Variants of an antibody Fv directed at ribosomal protein bS6

The target is the small ribosomal subunit protein bS6 from Clostridia.

Target sequence: MNKYESVIIVNPNIDEAGLKALEEKFTGLINENGKVESVENMGKKRLAYEIKKFKEGTYMLFNFEANPDSIKELERVYRITDDVIKFIVVRKED

Starting Fv, with VH and VL each numbered sequentially: VH: QVQLVQSGAEVKKPGSSVKVSCKASGYTFSSYFIHWVRQAPGQGLEWMGIINARLDFTYYNQRFKGRVTITADESTSTAYMELSSLRSEDTAVYYCARALGITSPFDYWGQGTLVTVSS VL: DIVMTQTPLSLSVTPGQPASISCRSSQSVEDTSGKNYLHWYLQKPGQSPQLLIYKASNRASGVPDRFSGSGSGTDFTLKISRVEAEDVGVYYCMQSMKAQATFGQGTKLEIK

Folding the sequences together gives this model.
């Protein structure tokens, strides 16, 4: 188990129920082979540049532990989720 | 051997912009985040924002209301912070600092850049 | 925003005597695994801040063992067992639990 953090940038036009559904989806996915330690809704923010024609995005930060082998699957699911316009996954110290 | 070297002091007029640079050396630049923090004279520390160029990730303190722009150039291992529509209360020392992750401590700091805003 | 509150704001200590600085957060900075995202920095006169203690209790590289940190959740303490002349400066706590980091107001340590 390694420590990770991940940020997703979500379509700013999705409603609150849709955002909650995405949070639950990715929390569930991570929990299959790890443990979510915290989730932060960082809010809607202006982007440094346009991404897929969006000038804003809703940021969510996940802190979690996971088996390193499961990270590629998480990234794959992020890539195919239409409302996720950008993501990062970073391995933390320890 | 890890170093963050910032550009020199600047004197600016209200309404103008300033761009401070932070050149990193002694480590793989793209593997770490760069934060920007400022300190007004005699005051505490105020976080401004974060960048990682490889991940194309930026995030800003909303207190600055879009006046701050943080960029980076991987080829020169340099991060930049630009603050626009300057006011006298933006007079401060501006620091860059390195962190491994978004929730990690800031382990190395630049020397600071004094920006003075006066009419 | 998580508000960080330091006490005292100023401290005058005789060399060789202990010092203690408190930092309280407006919400928990502890994750579900028990890790505390609370860090301490020292800013010596005329210098940049430098990392002193990370994750509540871990000394950064090169930091003398007279510095120690403790606490959890919302309540944290930095202790200096025997203050030396080079310890003068301003001490800041910082939380990194949220993406937007926030700092305490600072505690100025002086030698009397």
């Amino acid at each position: 188990m390694n420590k990770y953090e991940s940020v997703i940038i979500v379509n700013p036009n999705i409603d609150e129920a849709g955002l909650k559904a995405l949070e639950e989806k990715f929390t569930g996915l991570i929990n299959e082979n790890g443990k979510v330690e915290s989730v932060e809704n960082m809010g809607k923010k202006r982007l440094a540049y346009e991404i897929k024609k969006f000038k804003e995005g809703t940021y969510m930060l996940f802190n979690f532990e996971a088996n390193p082998d499961s990270i590629k699957e998480l990234e794959r699911v992020y890539r195919i989720t239409d409302d996720v316009i950008k993501f990062i996954v970073v391995r933390k110290e320890d | 051997q890890v170093q963050l070297v910032q550009s020199g002091a600047e004197v600016k007029k209200p309404g103008s912009s300033v761009k401070v640079s932070c050149k990193a050396s002694g480590y793989t630049f793209s593997s770490y985040f760069i934060h920007w923090v400022r300190q007004a004279p005699g005051q505490g520390l105020e976080w401004m924002g974060i960048i990682n160029a490889r991940l194309d990730f930026t995030y800003y303190n909303q207190r600055f209301k879009g006046r701050v722009t943080i960029t980076a150039d991987e080829s020169t291992s340099t991060a930049y912070m630009e603050l626009s529509s300057l006011r006298s209360e933006d007079t401060a020392v501006y620091y860059c600092a390195r962190a491994l992750g978004i929730t990690s401590p800031f382990d190395y700091w630049g020397q600071g850049t004094l920006v003075t805003v006066s009419s | 925003d998580i508000v960080m509150t330091q006490t005292p704001l100023s401290l005058s200590v005789t060399p060789g005597q202990p010092a203690s600085i408190s930092c309280r957060s407006s919400q928990s900075v502890e994750d579900t695994s028990g890790k505390n995202y609370l860090h301490w920095y020292l800013q010596k006169p005329g210098q940049s801040p430098q990392l002193l203690i990370y994750k509540a209790s871990n000394r950064a590289s090169g930091v003398p063992d007279r510095f120690s940190g403790s606490g959890s959740g919302t309540d944290f303490t930095l202790k200096i067992s025997r203050v030396e002349a080079e310890d003068v400066g301003v001490y800041y706590c910082m939380q990194s639990m949220k993406a937007q980091a926030t700092f305490g107001q600072g505690t100025k340590l002086e030698i009397k």

All structures and changes in binding described here come from computation, not from measurement.

(1) VH p.Leu55Asn / VL p.Thr32Ser may render the binder, relative to the starting design, far less potent at binding the target. Before the edits, VH Leu55 in CDR-H2 rests against target Ile88 and has a backbone hydrogen bond to target Lys86, while VL Thr32 in CDR-L1 bonds to the backbone of target Glu37. The variant cannot be placed reliably on the target. A polar amide probably suits the isoleucine poorly, but the two effects cannot be separated. The starting sequence remains the working design.

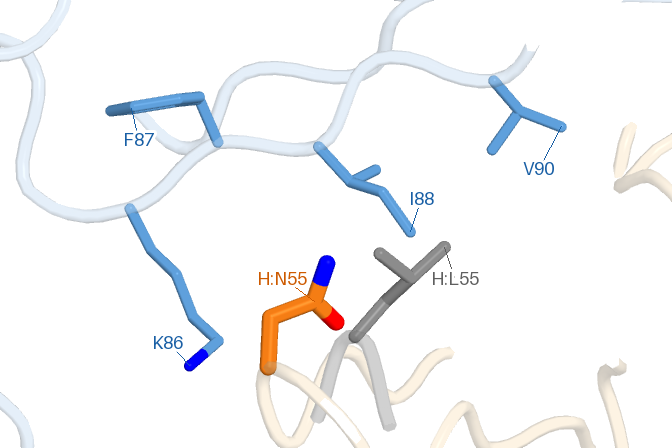
VH p.Leu55Asn near target Lys86, Ile88 and Val90, with the old side chain gray, the new one orange and target residues blue. Dashes in these pictures mark polar contacts in a single prediction; the discussion ignores those that don't recur across predictions.

(2) Carrying VH p.Tyr59Val / VH p.Thr103Val, the binder forms a predicted interaction far weaker than that of the working design. VH Tyr59 lies against target Met42, Lys45 and Tyr59 and hydrogen-bonds to the methionine's backbone; VH Thr103 in CDR-H3 bonds to target Glu5 and Lys92. No dependable model of the new complex emerges. Losing both hydroxyls and an aromatic ring is a plausible cause, and neither edit is kept.

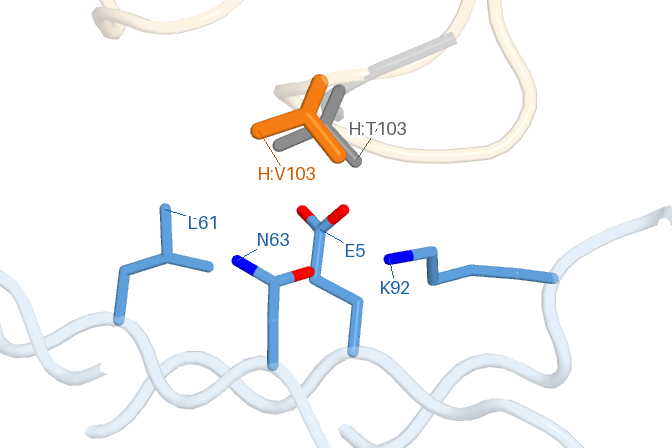
VH p.Thr103Val among target Glu5, Leu61, Asn63 and Lys92.

(3) Once VH p.Thr58Ile is introduced, the Fv is expected to bind about as tightly as the working design. This CDR-H2 threonine touches target Ala48 and makes a backbone hydrogen bond to target Tyr59. Isoleucine keeps the former contact, lacks the bond and reaches target Tyr49. Gain and loss may offset each other, and threonine stays.

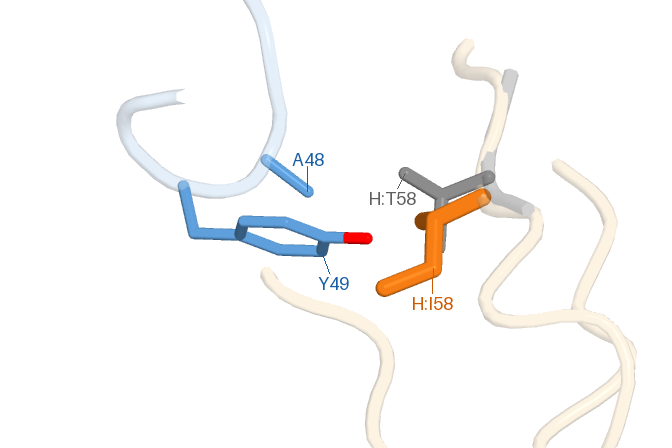
VH p.Thr58Ile beside target Ala48 and Tyr49.

(4) VH p.Asp56Phe / VL p.Ser33Trp, compared with the working design, is predicted to reduce affinity. VH Asp56 in CDR-H2 hydrogen-bonds to target Tyr49 and holds target Lys86 through a salt bridge and a backbone bond, whereas phenylalanine merely leans on both. At VL 33 in CDR-L1, tryptophan turns marginal contact into packing against target Lys3, Glu37, Phe64 and Glu65, with a hydrogen bond to the last. This added surface apparently fails to repay the losses, which include the bond from VH Thr103 to target Lys92. The pair is dropped.

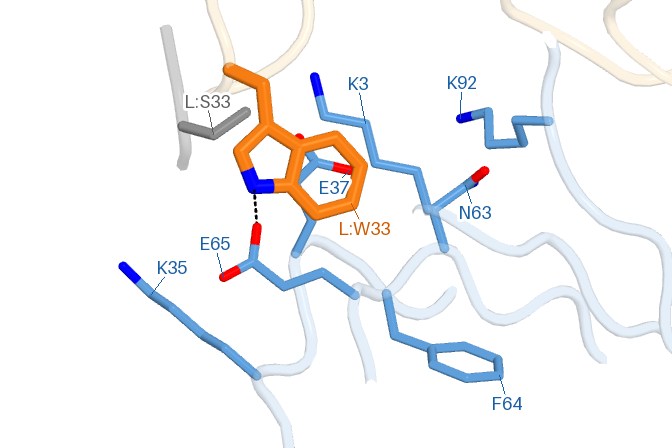
VL p.Ser33Trp with target Lys3, Glu37, Phe64 and Glu65.

(5) VH p.Asp56Val may leave the binder less potent than the working design, according to the prediction. Valine still meets target Tyr49 but gives up the hydrogen bond to it, along with both links to target Lys86. Because this edit stands alone, it suggests that the site needs the charge and hydrogen bonding of the carboxylate, which nonpolar contact does not replace. Aspartate is retained.

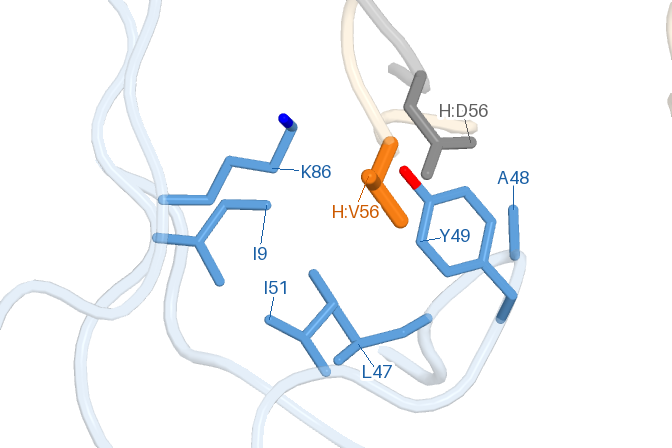
VH p.Asp56Val near target Tyr49 and Lys86, with the old binder laid onto the new pose.

(6) Carrying VL p.Thr32Lys, the binder forms a computed interaction stronger than that of the working design. Both residues sit against target Glu37, but the hydrogen bond from threonine to its backbone becomes one between the two backbones. Elsewhere, VL Lys55 comes near the like-charged target Lys3. The new lysine forms no salt bridge, although its charge may ease the approach of neighbouring VL Asp31 to target Glu37. This variant becomes the working design.

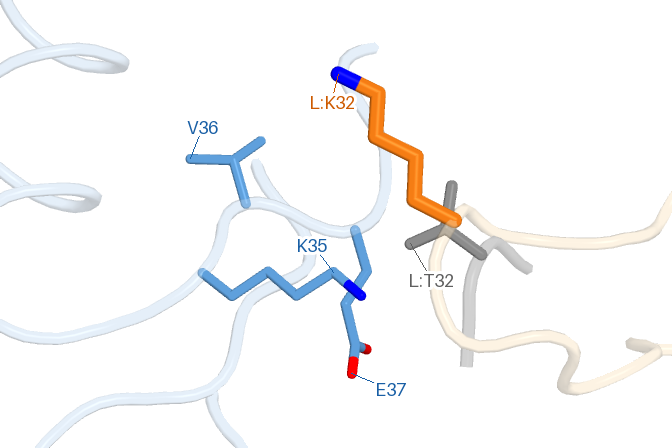
VL p.Thr32Lys alongside target Lys35, Val36 and Glu37.

(7) Once VH p.Leu55Val is introduced, the Fv is predicted to become a far weaker binder. Valine touches target Ile88, as leucine does, and shows a backbone bond to target Lys86. Among other shifts, VH Gln62 loses a hydrogen bond to target Lys45 and VH Ile102 loses its packing against target Glu5. These contacts do not explain so large a drop, though a shorter, β-branched side chain might seat the loop differently. Leucine stays.

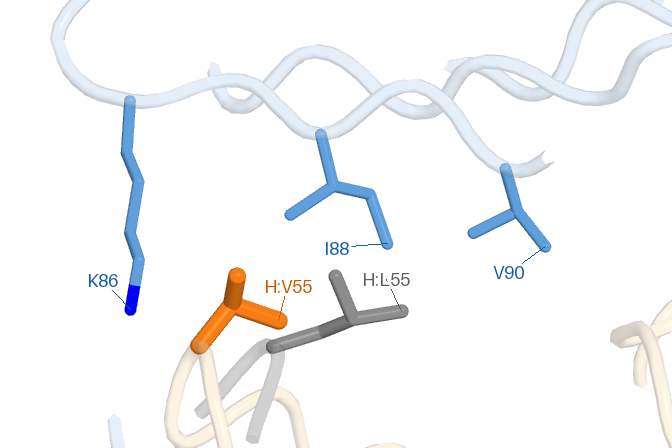
VH p.Leu55Val facing target Lys86, Ile88 and Val90.

(8) VH p.Tyr59Lys / VH p.Thr103Leu is predicted to reduce affinity sharply relative to the working design. The modelled pose is too uncertain to assign new contacts. Lysine would put a positive charge where the tyrosine ring meets target Met42 and Lys45, and the leucine side chain cannot reproduce the threonine's hydrogen bonds to target Glu5 and Lys92. Either could be responsible, and both are set aside.

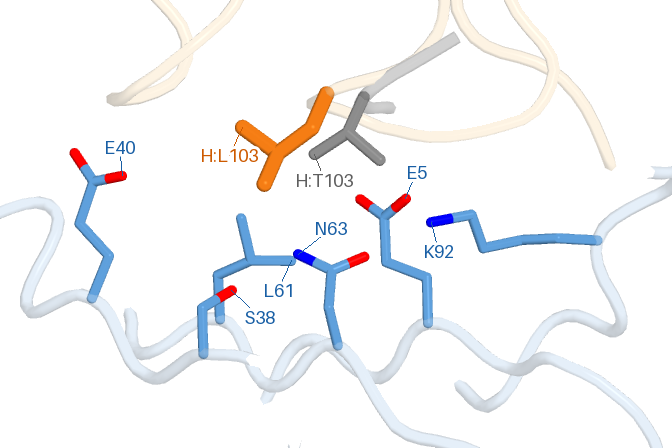
VH p.Thr103Leu with target Glu5, Leu61, Asn63 and Lys92.

(9) VH p.Phe57Tyr may render the binder far less potent than the working design. VH Phe57 in CDR-H2 nestles against target Val7, Tyr59 and Ile88, a largely hydrophobic patch on the strands. With tyrosine, the computation yields no trustworthy placement. Since only a hydroxyl is added, the likely inference is that the patch lacks either room or a bonding partner for it. The edit is not adopted.

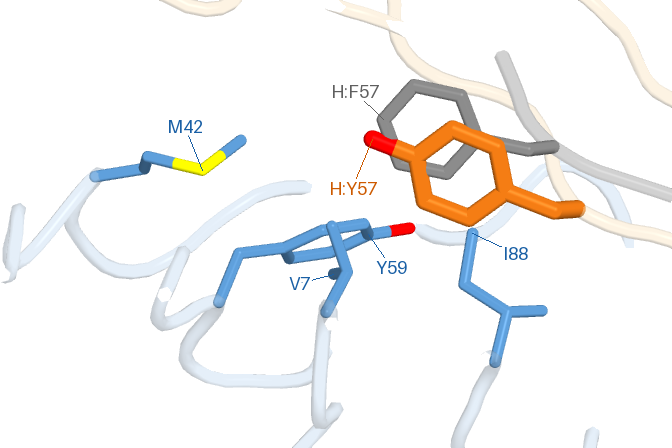
VH p.Phe57Tyr among target Val7, Met42, Tyr59 and Ile88.

(10) Carrying VH p.Ser31Asp, the binder forms a predicted interaction that roughly matches that of the working design. Neither residue at this CDR-H1 position has lasting contact with the target, which probably explains why the added charge is tolerated. The hydrogen bond from framework residue VH Gln62 to target Lys45 disappears without evident cost. The working design is unchanged.

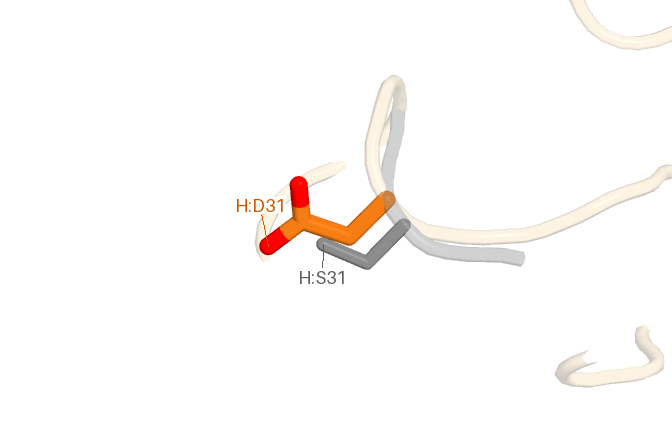
VH p.Ser31Asp, with no target residue close enough to be drawn.

(11) Once VH p.Gly101Ser / VL p.Met97Phe is introduced, the Fv is expected to become a tighter binder. In CDR-H3, VH Gly101 only grazes target Glu5, whereas serine hydrogen-bonds to it. In CDR-L3, VL Met97 brushes target Ser38 and Glu40, whereas phenylalanine settles against target Ser38. The VH Gln62 bond to target Lys45 is again lost. Each edit firms up a loose contact, so either or both may contribute, and both enter the working design.

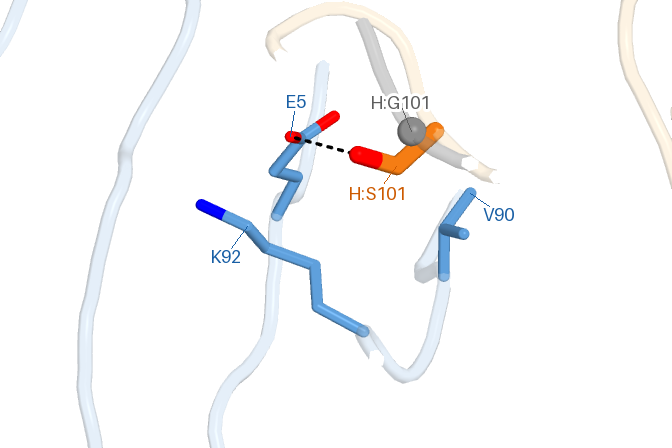
VH p.Gly101Ser near target Glu5, Val90 and Lys92.

(12) VH p.Phe57Tyr / VL p.Ser33Phe, compared with the updated working design, is predicted to reduce affinity greatly. Beforehand, VH Phe57 covers target Val7, Tyr59 and Ile88, and VL Ser33 has a backbone hydrogen bond to target Glu37; afterwards, the binding geometry is unresolved. Judging from variant 9, the tyrosine could account for this alone, so little can be concluded about the VL edit. Neither is carried forward.

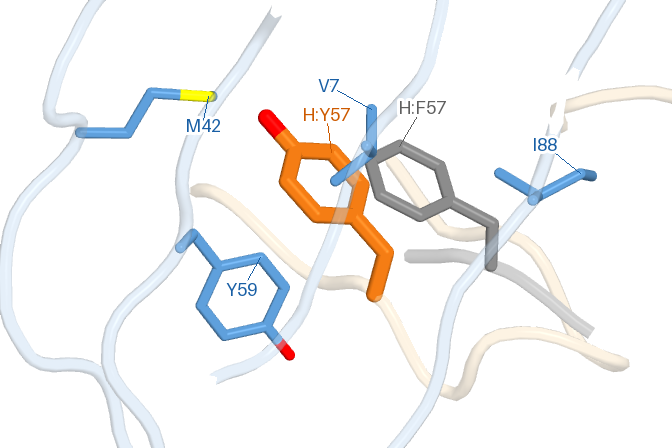
VH p.Phe57Tyr with target Val7, Met42, Tyr59 and Ile88 around it.

(13) VL p.Ser33Lys may make the binder far less potent than the working design. Lysine lies along target Glu37 and Glu65 and forms a salt bridge with the latter. However, the backbone bond to target Glu37 is lost, as is a hydrogen bond from VL Tyr37 to target Asn63, while VH Thr58 regains contact with target Ala48 and Tyr59. The long side chain may shift CDR-L1 at a cost that the salt bridge cannot cover. Serine is kept.

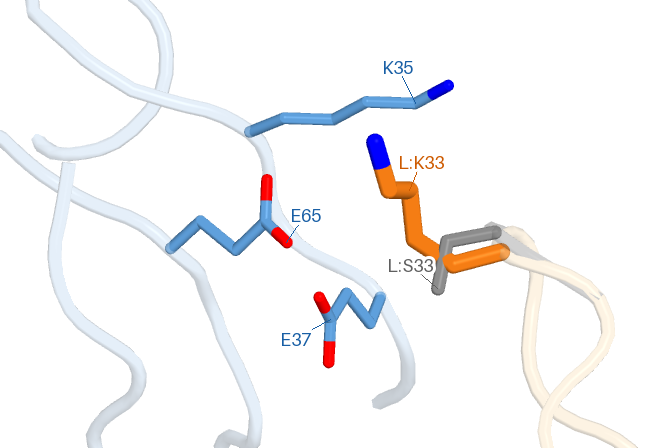
VL p.Ser33Lys beside target Lys35, Glu37 and Glu65.

(14) Carrying VH p.Leu100Tyr, the binder forms a modelled interaction about as strong as that of the working design. Leucine and tyrosine at this CDR-H3 position both rest on target Lys92 and Glu93, and a salt bridge gained between VL Lys55 and target Asp94 brings no clear benefit. This loop near the target's C-terminus seems to accommodate either large side chain. Leucine remains.

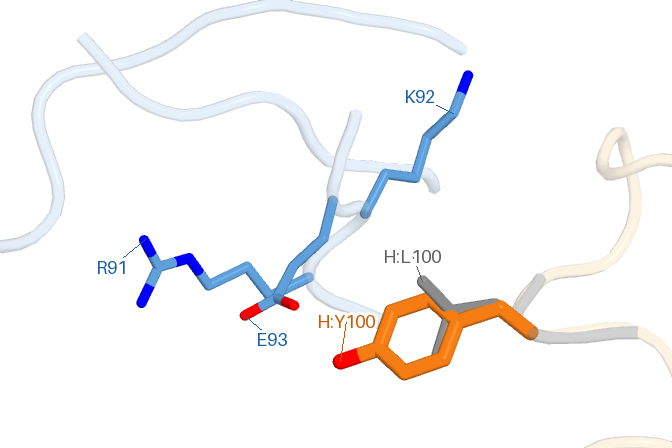
VH p.Leu100Tyr next to target Arg91, Lys92 and Glu93.

(15) Once VH p.Ser30Gly / VL p.Lys35Glu is introduced, the Fv is predicted to bind more tightly. VH position 30 has no persistent target contact before or after. VL Lys35 in CDR-L1 sits close to the like-charged target Lys3, and glutamate replaces that repulsion with a salt bridge; VL Asp31 also gains a hydrogen bond to target Asn63. The charge reversal is the more plausible cause, although it is not tested alone. Both edits join the working design.

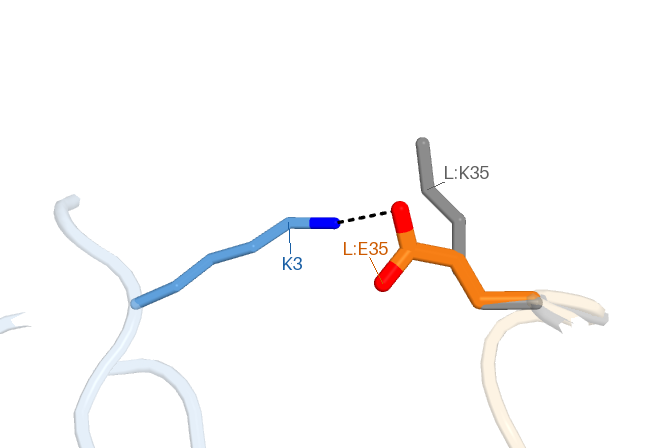
VL p.Lys35Glu opposite target Lys3.

(16) VH p.Tyr59Phe / VL p.Ser33Asp, compared with the working design, is predicted to lower affinity. Phenylalanine preserves the ring contacts with target Met42, Lys45 and Tyr59 but cannot bond to the methionine's backbone. VL Asp33 keeps its backbone bond and gains salt bridges to target Lys3 and Lys35, yet also approaches the like charges of target Glu37 and Glu65. VL Asp31 loses its bond to target Asn63. The missing hydroxyl, the crowding of acids or both may be at fault, and the pair is discarded.

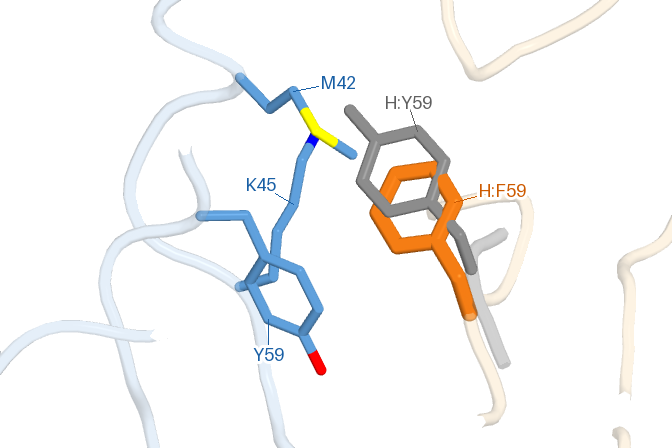
VH p.Tyr59Phe against target Met42, Lys45 and Tyr59.

(17) VH p.Ser31Asp / VL p.Glu35Thr may leave the binder about as potent as the working design. VH position 31 again makes no stable contact, while threonine at VL 35 gives up the salt bridge and scarcely reaches target Lys3. As the VH edit is neutral in variant 10, this suggests that removing the lysine at VL 35 matters more than forming the bridge. Neither edit is adopted.

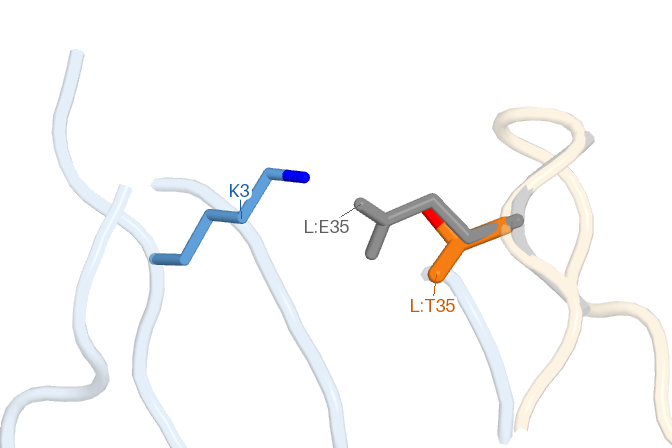
VL p.Glu35Thr with target Lys3.

The best design overall is variant 15, which carries VH p.Ser30Gly / VH p.Gly101Ser / VL p.Thr32Lys / VL p.Lys35Glu / VL p.Met97Phe. It is predicted to bind far better than the starting Fv, and its interface is modelled with confidence.

Final sequence: VH: QVQLVQSGAEVKKPGSSVKVSCKASGYTFGSYFIHWVRQAPGQGLEWMGIINARLDFTYYNQRFKGRVTITADESTSTAYMELSSLRSEDTAVYYCARALSITSPFDYWGQGTLVTVSS VL: DIVMTQTPLSLSVTPGQPASISCRSSQSVEDKSGENYLHWYLQKPGQSPQLLIYKASNRASGVPDRFSGSGSGTDFTLKISRVEAEDVGVYYCMQSFKAQATFGQGTKLEIK

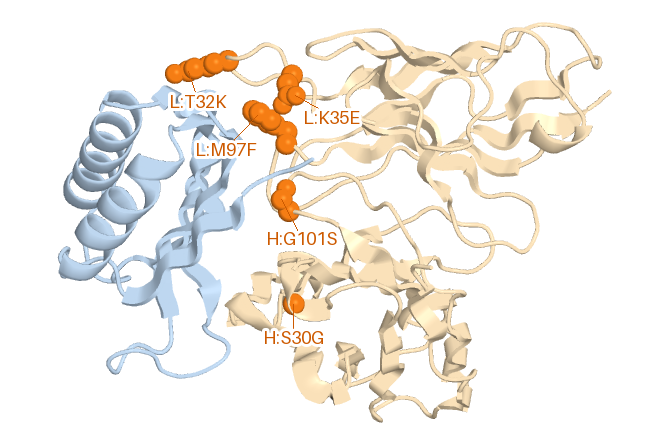
The whole final complex, with the target pale blue, the binder pale orange and side chains that differ from the start as orange spheres.

Against bS6, the predictions favor a binder anchored by CDR-H2. They prefer leucine at VH 55 and phenylalanine at VH 57 on the hydrophobic patch around target Ile88, aspartate at VH 56 for target Tyr49 and Lys86, and tyrosine at VH 59 to offer both a ring and a hydroxyl to target Met42. In CDR-H3 they favor small hydroxyl-bearing residues at VH 101 and 103, directed at target Glu5, and in CDR-L3 phenylalanine at VL 97. The evidence for these three positions and for VH 59 comes only from paired edits. In CDR-L1 they favor lysine at VL 32 and serine at VL 33 beside target Glu37, with an acidic or small neutral polar residue at VL 35 facing target Lys3.

The predictions disfavor a shorter side chain at VH 55, a nonpolar one at VH 56, an added hydroxyl at VH 57, and lysine at VL 33 or, probably, VL 35. VH 31, 58 and 100 tolerate the replacements tried without benefiting from them. On this surface, firming up loose contacts and relieving repulsion appear to serve predicted affinity better than adding bulk or salt bridges at the expense of existing hydrogen bonds.